# Ranking antibody variants against the bacterial regulator Spx

The target is Spx, a bacterial regulatory protein. Its site is a largely helical surface bordered by loops, and the binder is an antibody Fv made of heavy-chain and light-chain variable domains.

Target sequence: MKVLFIEYPKCSTCQKAKKHLLSLGVEVEARHIVEDTPSVEELTAWWKRSGLPLKKFFNTSGNLYKELHMKERLPLMSEEEQLKLLSEHGMLIKRPLLVTEQVVLVGFKEENYTNLCSQS

Starting Fv: VH: EVQLVQSGAEVKKPGASVKVSCKASGYTFIFDNMHWVRQAPGQGLEWIGGILLIKGKIIYRRKFQGRVTMTADTSTSTVYMELSSLRSEDTAVYYCARAKGFDLAYWGQGTLVTVSS VL: DVQVTQSPSSLSASVGDRVTITCRSSQSLYLSDGFDALSWYLHKPGKAPQLLIYEADTRASGVPDRFSGSGSGTDFTLTISSLQPEDFATYYCMQIKNLRATFGQGTKVEIK

This is the structural model for those sequences.
Amino acid sequence: MKVLFIEYPKCSTCQKAKKHLLSLGVEVEARHIVEDTPSVEELTAWWKRSGLPLKKFFNTSGNLYKELHMKERLPLMSEEEQLKLLSEHGMLIKRPLLVTEQVVLVGFKEENYTNLCSQS
Amino acid sequence: EVQLVQSGAEVKKPGASVKVSCKASGYTFIFDNMHWVRQAPGQGLEWIGGILLIKGKIIYRRKFQGRVTMTADTSTSTVYMELSSLRSEDTAVYYCARAKGFDLAYWGQGTLVTVSS
Amino acid sequence: DVQVTQSPSSLSASVGDRVTITCRSSQSLYLSDGFDALSWYLHKPGKAPQLLIYEADTRASGVPDRFSGSGSGTDFTLTISSLQPEDFATYYCMQIKNLRATFGQGTKVEIK
Repeated sequence: MKVLFIEYPKCSTCQKAKKHLLSLGVEVEARHIVEDTPSVEELTAWWKRSGLPLKKFFNTSGNLYKELHMKERLPLMSEEEQLKLLSEHGMLIKRPLLVTEQVVLVGFKEENYTNLCSQS
Repeated sequence: EVQLVQSGAEVKKPGASVKVSCKASGYTFIFDNMHWVRQAPGQGLEWIGGILLIKGKIIYRRKFQGRVTMTADTSTSTVYMELSSLRSEDTAVYYCARAKGFDLAYWGQGTLVTVSS
Repeated sequence: DVQVTQSPSSLSASVGDRVTITCRSSQSLYLSDGFDALSWYLHKPGKAPQLLIYEADTRASGVPDRFSGSGSGTDFTLTISSLQPEDFATYYCMQIKNLRATFGQGTKVEIK
């Protein structure tokens, strides 16, 4: 199984997730969320594949989220505007992202990583 | 494309007021903060104040409190900065700048305000 | 209020030189997100200031890779690895906290 892992390497949650993911024996392609921020096209595809509300892709506990006043701002934005904003600000994106051909996981829950990677 | 276009140069006498405009385009106006910054001859960049458009919150540098008024017109995507009781040391180039998070990524072209008798 | 202080106030250098400018903040600028909220600007006479570096170490779009930022917490550095004739300018660090912006005093870089 080959997976794309979108991370911020300094983030402790991303470090835990990566360590767990590697322990499951999958082939991991790592990508830096700030230095190689996902495009609007990628985020749109991953959002649809995830089955989650778009708001789940936002790092709501983050300082950039607070500084940009996203709590007040998001209800006034179209989904197109939200996707463009995420593509322009890697630090607004909820991390890590685990991307496969069929599934996208947003954030880290150990059981979800284990369940996905053990199915193949 | 993000653009900030400012009003033209002004010549004023001491004690007058000046109102500089900054028209924004290429983004959703109310979503970002707007700041005013000036540079007097031989001086560094000096922050004047900022406006958080989505909440209508305004903060001025304490030095300018009482002499500066910042306003916005969302229908024209324009921010204004008015400085009253002008003195010769207020001679400067005045810039508007759009804050994108923690940085000023986009700047207007600048407006020269000259205060002379 | 957060103060930022630059040094030196000016320097003279030749084309090809490595130039280092420092910025010190009175409070930590490190955010729990994992980045420092400090930015660097270039300002030439007759032109608007230009963003060079944001988040302490990230180059803005279109900025040559001879410009780099480093540091964390309270101490930050802008480096020009090989000074070019077009790099004659005044450089500023800046931070924003709670809608308040604070600029350093500036560093004028003169080409010998």

All structures and effects on binding here are computed estimates, and none has been tested experimentally. Residues are numbered sequentially along each chain, not by an antibody scheme. Each design is compared with the parent, the best design up to that point.

Design 1. Light-chain Gly34Leu adds a side chain in CDR-L1, where the glycine backbone hydrogen-bonds to target Tyr8. The design underperforms the parent by a wide margin in silico, and glycine stays. No reliable binding arrangement emerges, possibly because a bulky, branched side chain does not fit where the loop runs so close to the target.

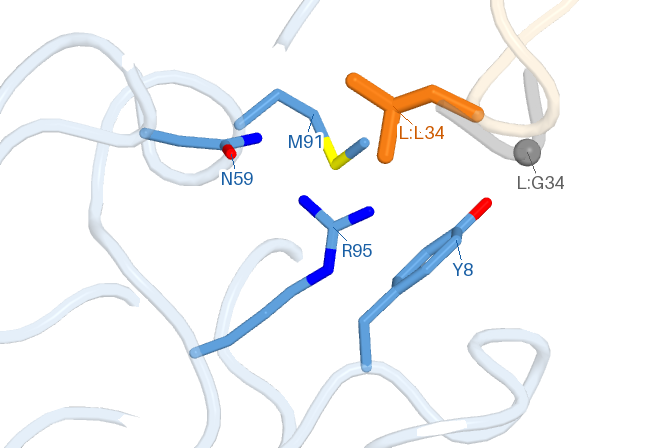
Light-chain Gly34Leu overlaid on the parent's pose, with the old residue in gray, the new one in orange, and target Tyr8, Asn59, Met91 and Arg95 in blue. Throughout, dashed lines are the polar contacts of just the one model drawn; the discussion ignores those that don't recur across predictions.

Design 2. Light-chain Ile96Tyr replaces a CDR-L3 residue that only grazes target Glu67. In silico it falls far below the parent and is dropped. The complex can no longer be modeled with confidence. Since isoleucine has so little contact to lose, it may instead support the loop's shape in a way that a large aromatic ring cannot.

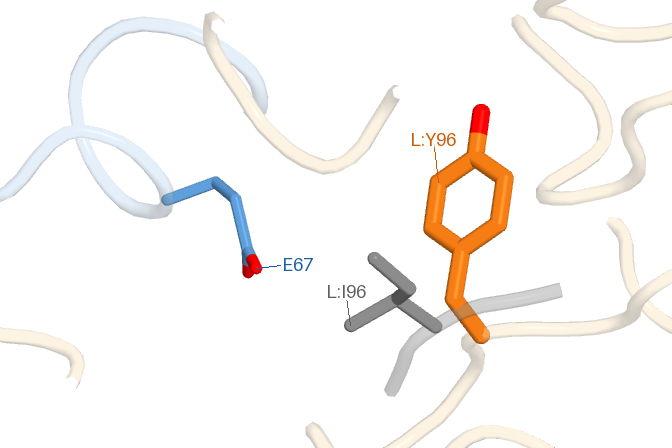
Light-chain Ile96Tyr overlaid on the parent's pose, with target Glu67.

Design 3. Heavy-chain Lys100Glu reverses the charge of a CDR-H3 residue that rests against target His89. It badly underperforms in silico, so lysine is retained. The Fv's placement becomes uncertain. Target Glu88 lies nearby, and repulsion between the two carboxylates is a plausible cause.

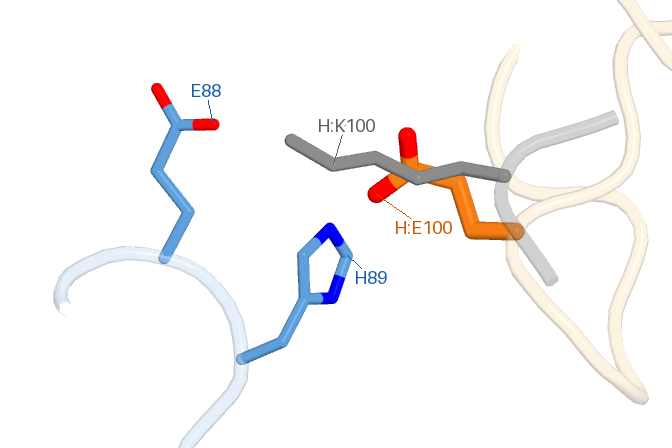
Heavy-chain Lys100Glu with target Glu88 and His89.

Design 4. Light-chain Ile96Gln puts a polar amide in place of the isoleucine at the edge of target Glu67. The computed result is far worse than the parent's, and isoleucine stays. There is no dependable model of the new contacts. Glutamine is slimmer than tyrosine, so bulk alone is an unlikely explanation for both results; the position may need an aliphatic side chain.

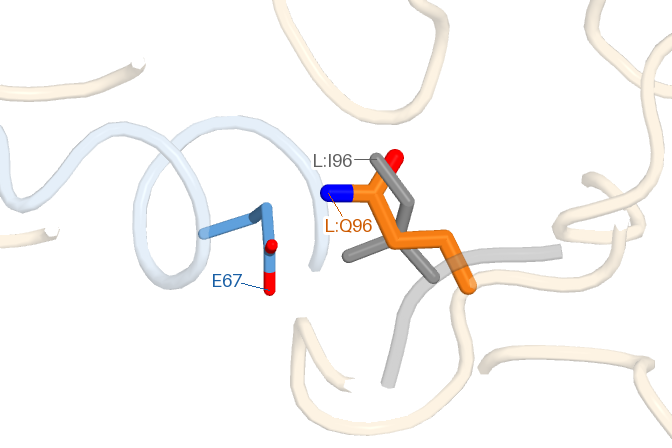
Light-chain Ile96Gln overlaid on the parent's pose, with target Glu67.

Design 5. Light-chain Asp33Tyr alters a CDR-L1 residue that lies against target Gly62 and Asn63. The aspartate hydrogen-bonds to both the backbone and side chain of Asn63, while its own backbone bonds to target Arg95. This design greatly underperforms in silico and is set aside. It yields no convincing complex, probably because a long phenol cannot reproduce the hydrogen-bond geometry of a compact carboxylate.

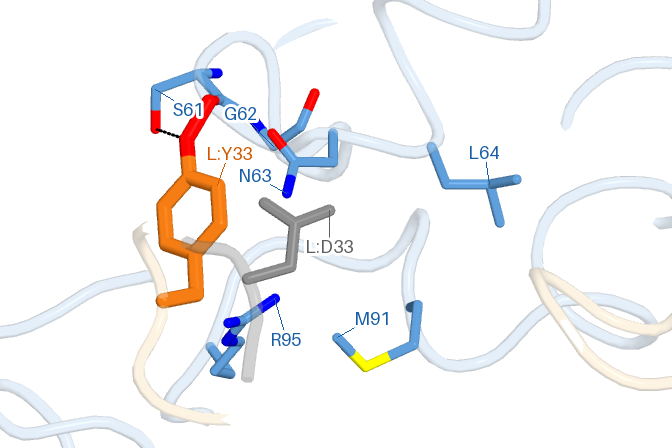
Light-chain Asp33Tyr among target residues including Gly62, Asn63 and Arg95.

Design 6. Light-chain Glu55Phe changes a CDR-L2 residue that makes only glancing contact with target Val34 and Met91. It outperforms the parent by a large margin in silico and becomes the new parent. The phenylalanine now packs against both residues. Their nonpolar side chains likely suit an aromatic ring much better than a carboxylate, which is costly to withdraw from water.

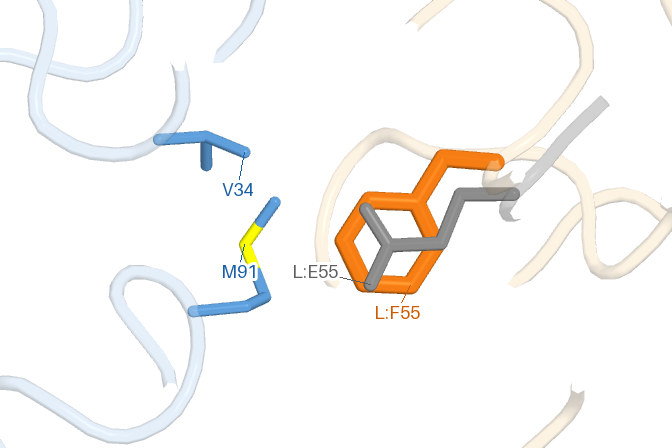
Light-chain Glu55Phe with target Val34 and Met91.

Design 7. Light-chain Phe55Val exchanges the ring lying on target Val34 and Met91 for a smaller hydrophobic group. The design underperforms severely in silico, and phenylalanine is kept. No trustworthy pose is found. Hydrophobicity alone seems insufficient, as valine may be too short to reach across the patch.

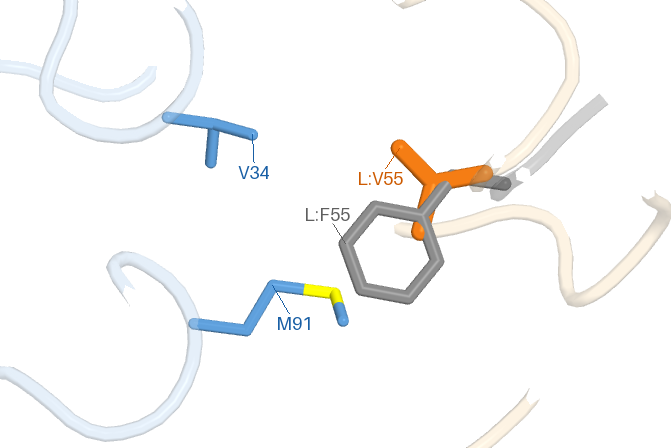
Light-chain Phe55Val with target Val34 and Met91.

Design 8. Heavy-chain Phe102Arg replaces the CDR-H3 ring that sits against target Asn63, Leu64 and Glu67. In silico it trails the parent by a long way and is discarded. The modeling does not settle on a bound arrangement. Although arginine could in principle pair with Glu67, this helical surface appears to favor a broad nonpolar face.

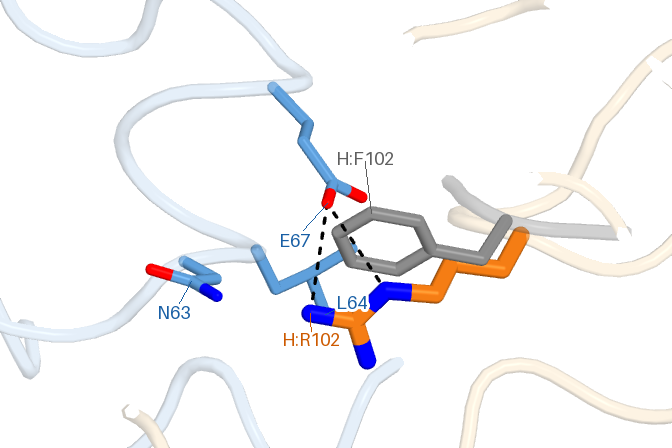
Heavy-chain Phe102Arg with target Asn63, Leu64 and Glu67.

Design 9. Heavy-chain Leu52Gln makes a CDR-H2 residue polar where it touches target His69. The design performs about level with the parent in silico, so leucine stays. Glutamine preserves the packing and adds a hydrogen bond to His69. That bond may only repay the cost of stripping water from the amide, which is why an extra hydrogen bond need not be a net gain.

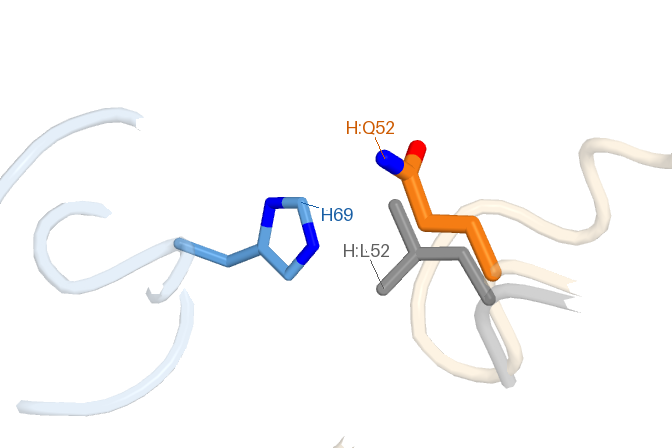
Heavy-chain Leu52Gln with target His69.

Design 10. Light-chain Leu31His replaces a CDR-L1 leucine that leans on target Asn63. It underperforms in silico and is not carried forward. Histidine still contacts Asn63, and light-chain Phe35 now does so too, so the contacts do not explain the decline.

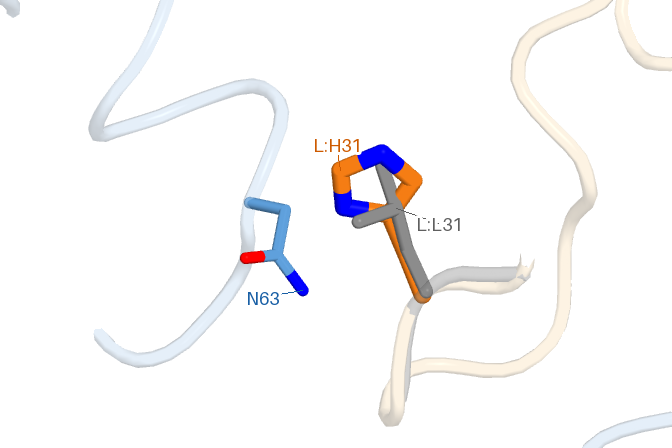
Light-chain Leu31His with target Asn63.

Design 11. Light-chain Lys97Gly removes a CDR-L3 side chain that has no persistent contact with the target. The design outperforms the parent in silico and takes its place. Glycine itself only brushes target Glu67, but the backbone of neighboring light-chain Asn98 gains a hydrogen bond to that residue. Losing the lysine may let the loop settle more favorably against the helix.

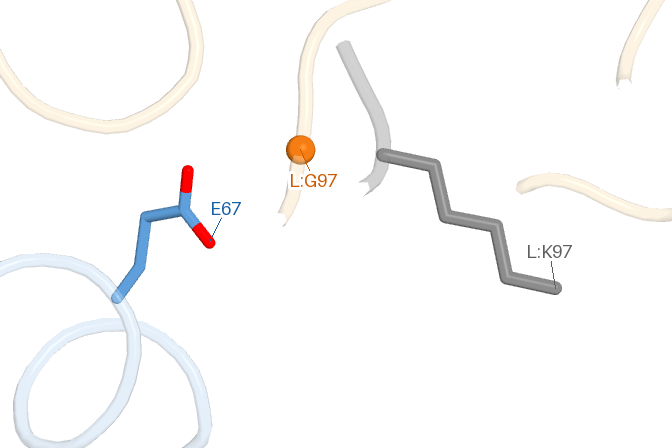
Light-chain Lys97Gly with target Glu67.

Design 12. Light-chain Ile96Leu moves the branch point of a side chain that, in this parent, has no lasting target contact. The in silico ranking is essentially unchanged, and isoleucine is retained. Leucine does not engage the target either. Its tolerance, set against the results for tyrosine and glutamine in an earlier parent, suggests that an aliphatic residue serves a structural role within the Fv.

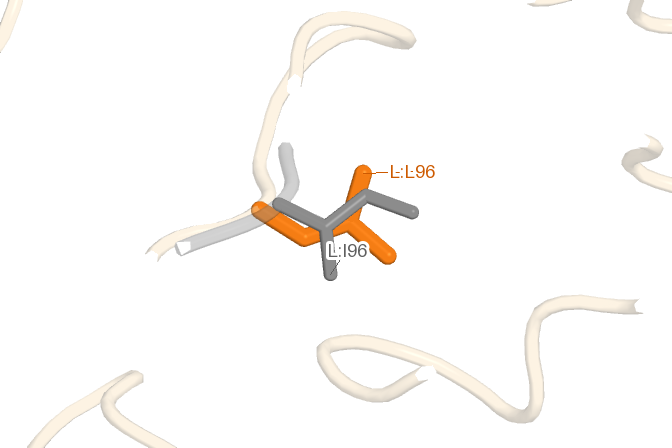
Light-chain Ile96Leu, with no target residue near enough to be shown.

Design 13. Light-chain Phe55Gly deletes the side chain covering target Val34 and Met91. It underperforms in silico, leaving the parent in place. Glycine makes no stable target contact, and light-chain Asp33 also loses its packing against target Gly62, so the ring may help seat CDR-L1 as well. The contacts do not show why valine caused the larger drop, though the two were made in different parents.

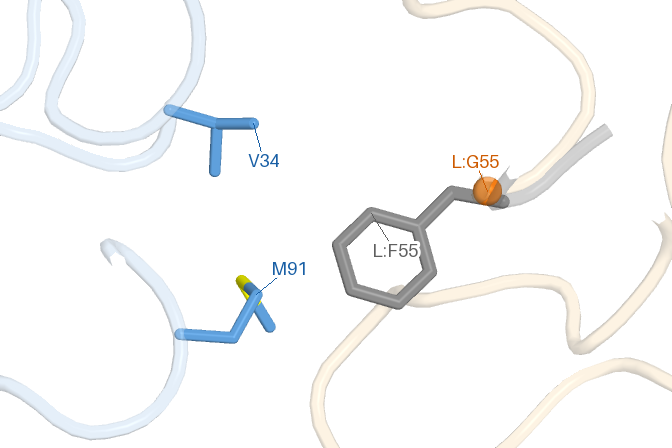
Light-chain Phe55Gly with target Val34 and Met91.

Design 14. Heavy-chain Phe102Met substitutes a flexible nonpolar chain for the ring on target Asn63, Leu64 and Glu67. The parent far outperforms it in silico, and phenylalanine stays. Methionine keeps the Glu67 contact but loses Asn63 and Leu64. Together with the arginine result, this suggests that the ring's flat shape matters along with its hydrophobicity.

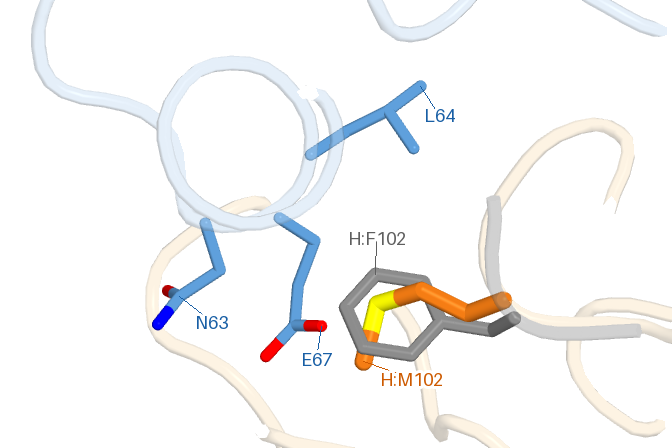
Heavy-chain Phe102Met with target Asn63, Leu64 and Glu67.

Design 15. Light-chain Gly34Ala adds a methyl group to the residue whose backbone bonds to target Tyr8. This design outperforms the parent in silico and is carried forward. Alanine preserves the hydrogen bond and meets target Lys10, while light-chain Phe35 gains contact with target Asn63. There appears to be room for a methyl group to pack usefully where leucine is too large.

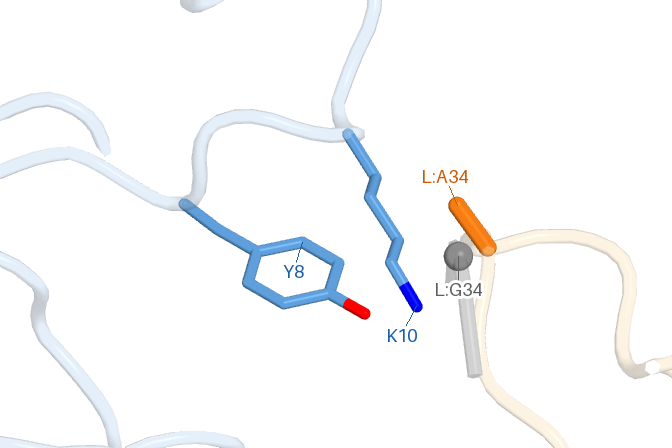
Light-chain Gly34Ala with target Tyr8 and Lys10.

Design 16. Light-chain Asn98Tyr enlarges the CDR-L3 residue whose backbone hydrogen-bonds to target Glu67. It underperforms sharply in silico, so asparagine is kept. The predicted complex is too uncertain to assign contacts. Even a backbone bond can depend on the side chain, and tyrosine may crowd or reshape the loop that presents it.

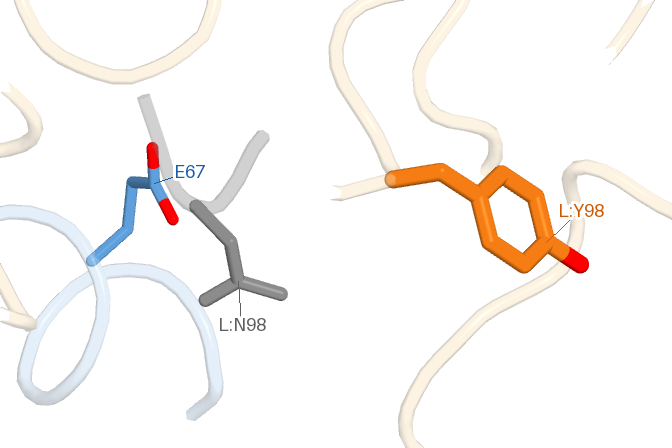
Light-chain Asn98Tyr overlaid on the parent's pose, with target Glu67.

Design 17. Light-chain Gly97Gln puts a side chain back where glycine skims target Glu67. It roughly matches the parent in silico, and glycine remains. Glutamine makes similarly faint contact with Glu67. The earlier gain at this position therefore probably owes more to removing lysine than to any flexibility peculiar to glycine.

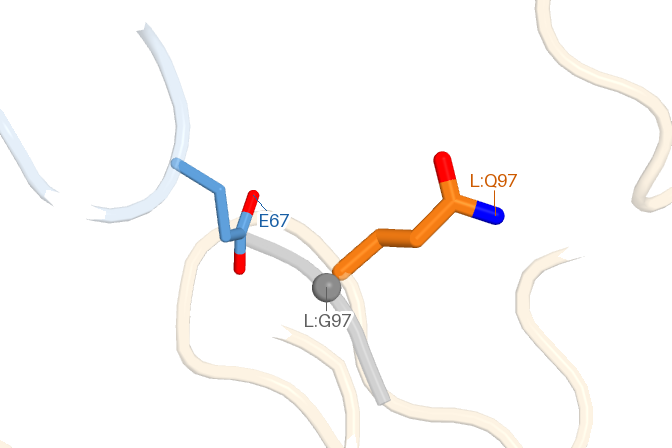
Light-chain Gly97Gln with target Glu67.

The best overall is design 15, which carries light-chain Gly34Ala + Glu55Phe + Lys97Gly and far outperforms the starting Fv in silico. Its interface is predicted with confidence and includes a salt bridge from light-chain Asp57 to target Lys10 that cannot be assigned to any single replacement.

Final Fv: VH: EVQLVQSGAEVKKPGASVKVSCKASGYTFIFDNMHWVRQAPGQGLEWIGGILLIKGKIIYRRKFQGRVTMTADTSTSTVYMELSSLRSEDTAVYYCARAKGFDLAYWGQGTLVTVSS VL: DVQVTQSPSSLSASVGDRVTITCRSSQSLYLSDAFDALSWYLHKPGKAPQLLIYFADTRASGVPDRFSGSGSGTDFTLTISSLQPEDFATYYCMQIGNLRATFGQGTKVEIK

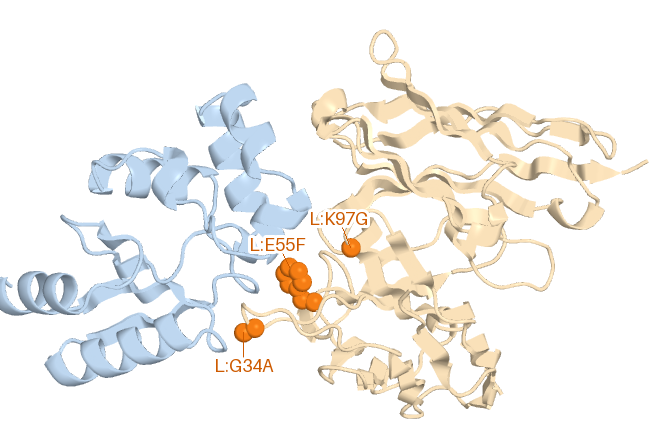
The whole final complex, with the target in pale blue, the Fv in pale orange and the side chains that differ from the start as orange spheres.

Against this target, the predictions favor phenylalanine at light-chain 55, over target Val34 and Met91, and at heavy-chain 102, against target Asn63, Leu64 and Glu67. In CDR-L1 they favor light-chain Leu31 and Asp33 around target Asn63, with a small alanine at 34 beside target Tyr8 and Lys10. In CDR-L3 they prefer isoleucine or leucine at light-chain 96, glycine or glutamine over lysine at 97, and asparagine at 98.

Heavy-chain Lys100 suits the surface at target Glu88 and His89, while heavy-chain 52 accepts leucine or glutamine against target His69. The modeled interface also includes heavy-chain Phe31 and Ile54 packing around target Arg73, and a salt bridge from heavy-chain Lys55 to target Glu72, although these positions were not varied.

The predictions disfavor giving up either phenylalanine, placing an acid at heavy-chain 100, making light-chain 31 or 96 polar, and introducing bulky side chains at light-chain 33, 34 or 98.